# Designing an antibody Fv against a bacterial DUF433 domain-containing protein

Target, a bacterial DUF433 domain-containing protein: MTAELVDAIPLSRDAHGVYRIGGNRVTLDLVVRAFNRGATPEEIAQDFPSLQLPDIYQVIGYYLKHGTELAEYFDRRNREEQQMLEAHREEWSPRGLRERLLARRPNR

Starting Fv, numbered sequentially along each chain: VH: QVQLVQSGAEVKKPGASVKVSCKASGYSITDLYMHWVRQAPGQGLEWIGEFDPEDGETNYNEKFKSKATMTVDTSTNTAYMELSSLRSEDTAVYYCASTHPALHFGSLLYWGQGTLVTVSS VL: DIQMTQSPSSLSASVGDRVTITCSASSSRGLLYWYQQKPGKAPKLLIYDMDELLSGVPSRFSGSGSGTDYTFTISSLQPEDIATYYCQQSNDLSYTFGQGTKVEIK

None of these antibodies was made or assayed; all structures and binding effects were predicted.

## VH CDR3 and VL CDR2

The first step changed F to I at position 105 of VH, where the phenylalanine lay against target R25, V26, L30 and F48. Predicted binding was about unchanged, and the starting Fv remained the working design. Isoleucine kept only target R25 and L30, suggesting that a smaller hydrophobic side chain covered enough of this patch.

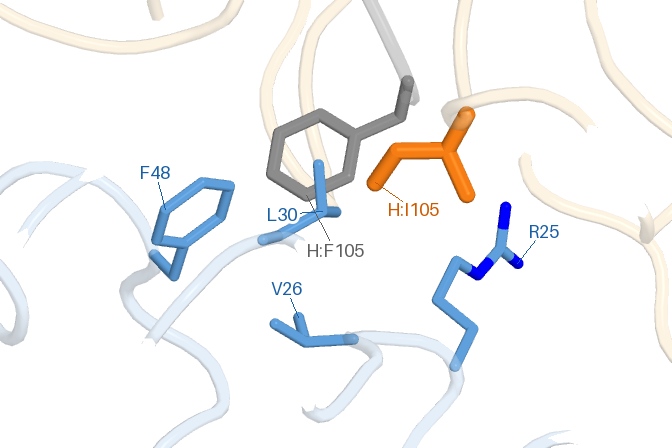
F to I at VH position 105, with the old side chain gray, the new one orange, and target R25, V26, L30 and F48 blue. These views use one predicted model apiece and draw its polar contacts as dashes; the text follows the consensus of the predictions, so the two can differ.

Next came two VL edits, D to E at position 49 and D to G at position 51. VL D49 had formed salt bridges with target R33 and R37, and VL D51 with R37. The pair was predicted to be harmless but brought no gain, and was not kept. The glutamate paired only with target R33 and the glycine had no stable partner, so the bridges to R37 seemed dispensable here.

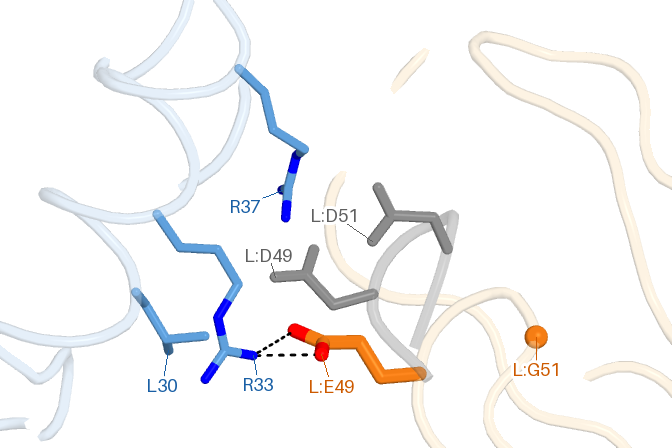
D to E at VL position 49 and D to G at 51, with target L30, R33 and R37.

VL S55 was hydrogen-bonded to target E86 before the edit of S to Q at position 55. Predicted binding stayed level, and serine remained. Glutamine only brushed target Q82, L85 and R89, which implied that the original hydrogen bond contributed little.

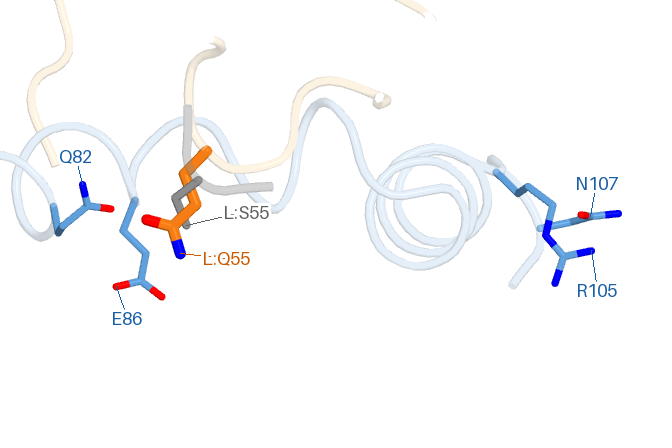
S to Q at VL position 55, with target Q82, E86, R105 and N107.

M to T at position 50 of VL replaced a residue with no lasting target contact. The edit was predicted to be neutral and was left out. Threonine just grazed target R37; probably neither side chain engaged enough to matter.

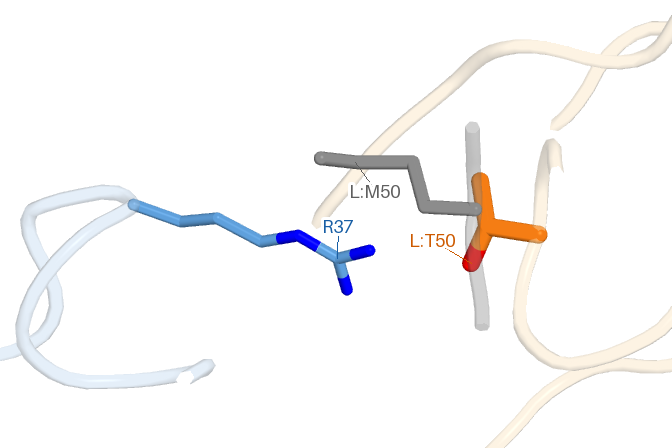
M to T at VL position 50, with target R37.

## Around target R25, L30 and F48

One step combined D to Y at position 52 of VH with L to Y at position 53 of VL. The aspartate had scarcely reached target R25, and the leucine had no regular partner. Predicted binding improved, and both edits entered the working design. VH Y52 rested against target R25, while VL Y53 only skimmed target Q82. An aromatic ring offers arginine a broad packing surface, a plausible source of the gain, although neither edit was tried alone.

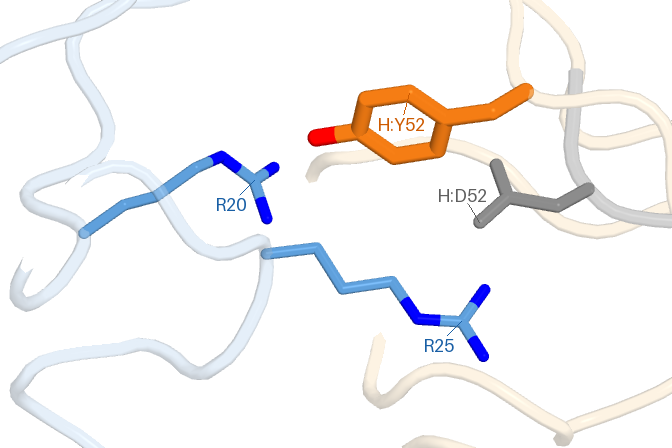
D to Y at VH position 52, with target R20 and R25.

L to F at position 31 of VL enlarged a side chain that sat against target L30 and F48. This was predicted to weaken binding, so leucine stayed. Phenylalanine met the same partners, but VH P101 lost target H16 and R20, and VH A102 lost target M84. The extra bulk may have disturbed the seating of VH CDR3.

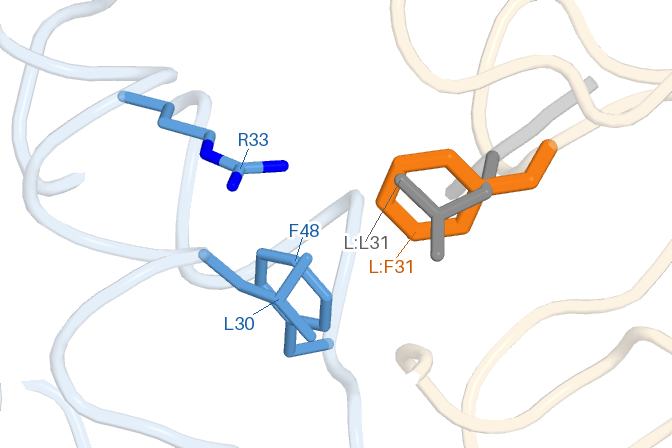
L to F at VL position 31, with target L30, R33 and F48.

The following step changed F to W at position 105 of VH, which still contacted target R25, V26, L30 and F48. The variant was predicted to bind worse and was dropped. Tryptophan missed target V26, and the backbone hydrogen bond between VH P101 and target R20 disappeared. With isoleucine tolerated earlier, the site appeared to accept a smaller hydrophobic group more readily than a larger one.

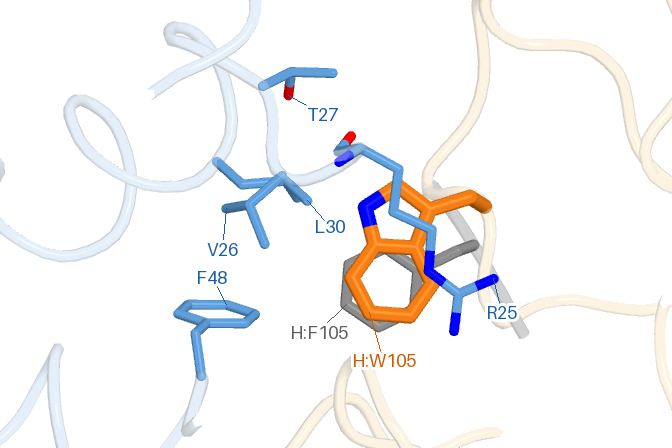
F to W at VH position 105, with target R25, V26, L30 and F48.

Three edits then came together: L to P at position 108 of VH, G to S at position 30 of VL, and D to Y at position 92 of VL. VH L108 had no persistent contact, and VL G30 lightly touched target D47 and F48. VL D92 lay against target V26, F48 and S50, with hydrogen bonds to R25 and S50. Predicted binding improved greatly, and all three were carried forward.

The Fv shifted on the target. VL Y92 covered target R25, V26 and L30, while VL S30 met target A34 and hydrogen-bonded to D47. VH F105 left target R25, V26 and L30, and VH H104 gained contacts with target T27, D29 and R33. Tyrosine probably suited the largely nonpolar patch better than aspartate, and VH P108, though without a stable contact, may have reshaped its loop. No single edit could be credited.

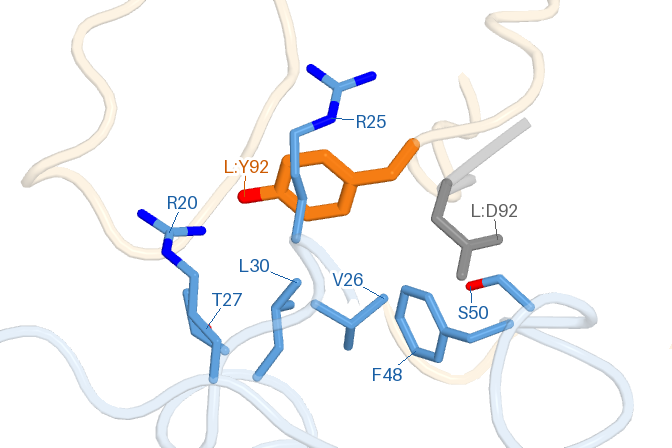
D to Y at VL position 92, with target R25, V26, L30, F48 and S50.

## The target's Q46 to P49 stretch

In VL, S to N at position 28 accompanied N to T at position 91. The serine had made glancing contact with target E43, Q46 and D47, and the asparagine had leaned on target F48 and P49. Together the edits were predicted to be harmful, and neither was retained. VL N28 hydrogen-bonded to target E43, but VL T91 kept only target P49, and VL S30 lost target A34. The lost packing may have outweighed the new bond.

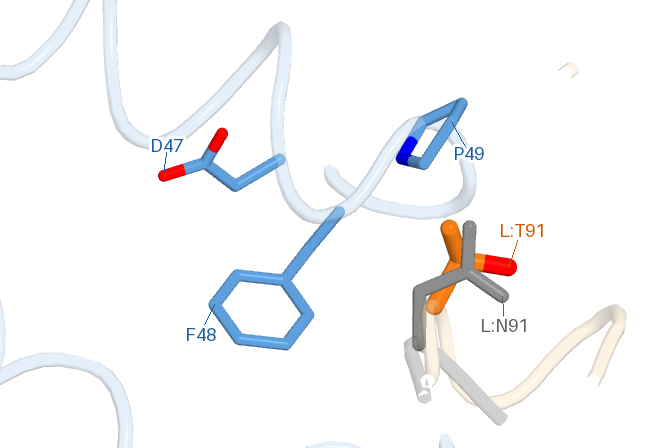
N to T at VL position 91, with target D47, F48 and P49.

Y to I at position 27 of VH was paired with R to A at position 29 of VL. The tyrosine had grazed target M84, while the arginine packed and formed a salt bridge with target D47. Predicted binding was reduced, and both were discarded. VH I27 found no stable partner, and VL A29 hardly reached target D47. Removing the charge pair was a likely cost, though the VH edit could also have contributed.

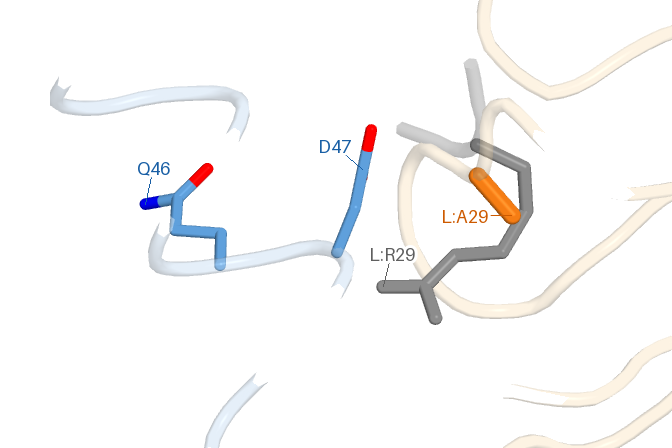
R to A at VL position 29, with target Q46 and D47.

## VH CDR2 and CDR3

E to R at position 57 of VH reversed a charge at the fringe of target R25. The edit was predicted to weaken binding and was not adopted. The new arginine made no lasting contact, and VH Y33 lost its hydrogen bond to target R20. A positive charge was probably less welcome than a negative one near these target arginines.

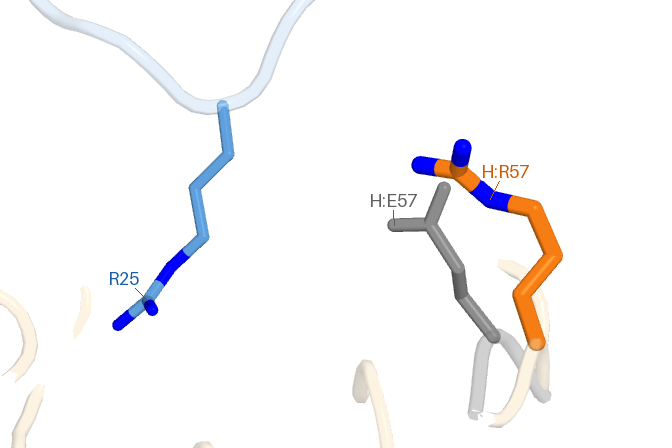
E to R at VH position 57, with target R25.

Two VH edits followed, H to K at position 100 and H to D at position 104. VH H100 had rested on target H16 and M84; VH H104 had packed against target D29, L30, R33 and E81, with hydrogen bonds to T27 and E81. The variant was predicted to bind worse, so both histidines stayed. VH K100 only brushed target M84, and VH D104 formed salt bridges with target R20 and R25. Those bridges apparently could not make up for the histidines' packing and hydrogen bonds.

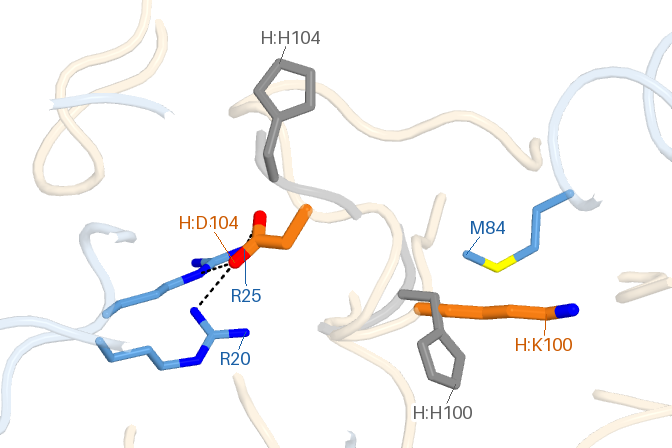
H to K at VH position 100 and H to D at 104, with the old binder overlaid on the new pose beside target R20, R25 and M84.

P to Q at position 101 of VH replaced a proline that had a backbone hydrogen bond to target R20. This was predicted to strengthen binding, and it joined the working design. Glutamine settled against target H16 and made a backbone hydrogen bond with target R77. Although some neighboring contacts were lost, VH T30 gained a backbone hydrogen bond to target H16, VH E54 met target A15, and VH D55 formed a salt bridge with target R20. Freeing the backbone from proline may have let the VH loops fit more closely.

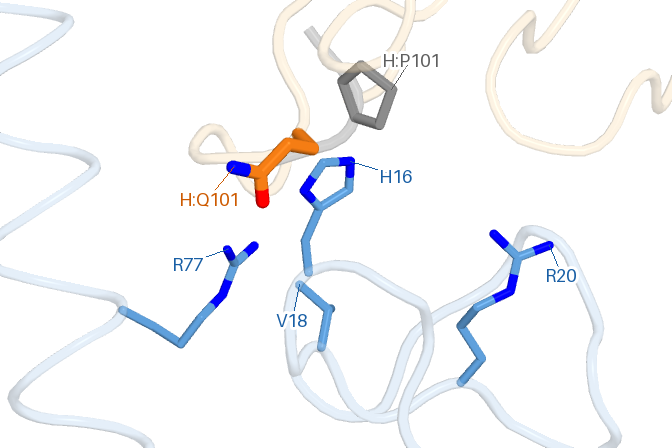
P to Q at VH position 101, with target H16, V18, R20 and R77.

F to K at position 105 of VH altered a residue that by now lay against target L85. Predicted binding was sharply reduced, and phenylalanine was kept. Lysine formed a salt bridge with target E81 but sat near the positive target R33, and the recently gained contacts of VH T30, E54 and D55 vanished. Repulsion and lost hydrophobic packing probably both contributed.

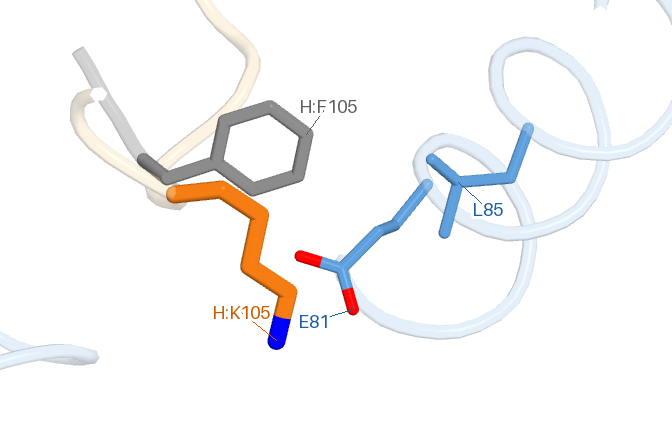
F to K at VH position 105, with target E81 and L85.

VH Y52 was hydrogen-bonded to target H16 ahead of the edit of Y to H at position 52. The edit was predicted to be harmful and was set aside. Histidine made only faint contact with target R25, and VH T30, Y33 and E54 lost contacts, despite gains nearby. The shorter side chain seemed unable to match tyrosine's reach.

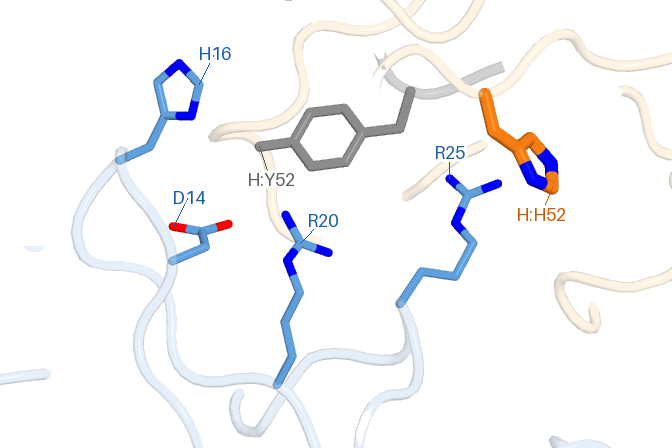
Y to H at VH position 52, with target D14, H16, R20 and R25.

## The whole interface

The best design overall was: VH: QVQLVQSGAEVKKPGASVKVSCKASGYSITDLYMHWVRQAPGQGLEWIGEFYPEDGETNYNEKFKSKATMTVDTSTNTAYMELSSLRSEDTAVYYCASTHQALHFGSPLYWGQGTLVTVSS VL: DIQMTQSPSSLSASVGDRVTITCSASSSRSLLYWYQQKPGKAPKLLIYDMDEYLSGVPSRFSGSGSGTDYTFTISSLQPEDIATYYCQQSNYLSYTFGQGTKVEIK

It carried VH Y52, Q101 and P108 with VL S30, Y53 and Y92. It was predicted to bind far better than the start, through a confidently modelled interface.

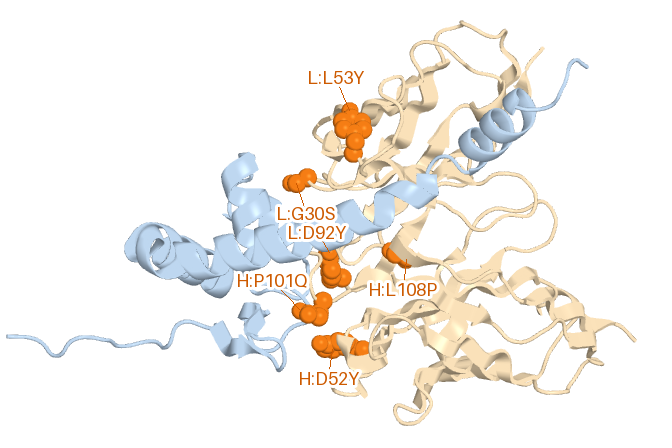
The final complex, with the target pale blue, the binder pale orange, and side chains that differ from the start as orange spheres.

In VL, the predictions favored aromatic Y92 over target R25, V26, L30 and F48, together with small, hydrogen-bonding S30 beside target D47, though these arrived jointly with VH P108. They preferred leucine to phenylalanine at VL 31, and paired edits supported keeping VL R29 and N91. Acidic VL CDR2 residues complemented target R33 and R37 but tolerated change early on. VL framework residues also gathered around target W92, a contact no edit probed.

In VH, the predictions favored tyrosine at 52 and glutamine at 101 beside target H16, histidines at 100 and 104 (tested only together), and hydrophobic F105 against target L85. Acidic VH E50 and D55 paired with target R25 and R20, respectively. The edits to avoid, by these predictions, were added bulk at VL 31 or VH 105, at least in the earlier pose, and positive charge near the target's arginines, at VH 57 and above all at VH 105.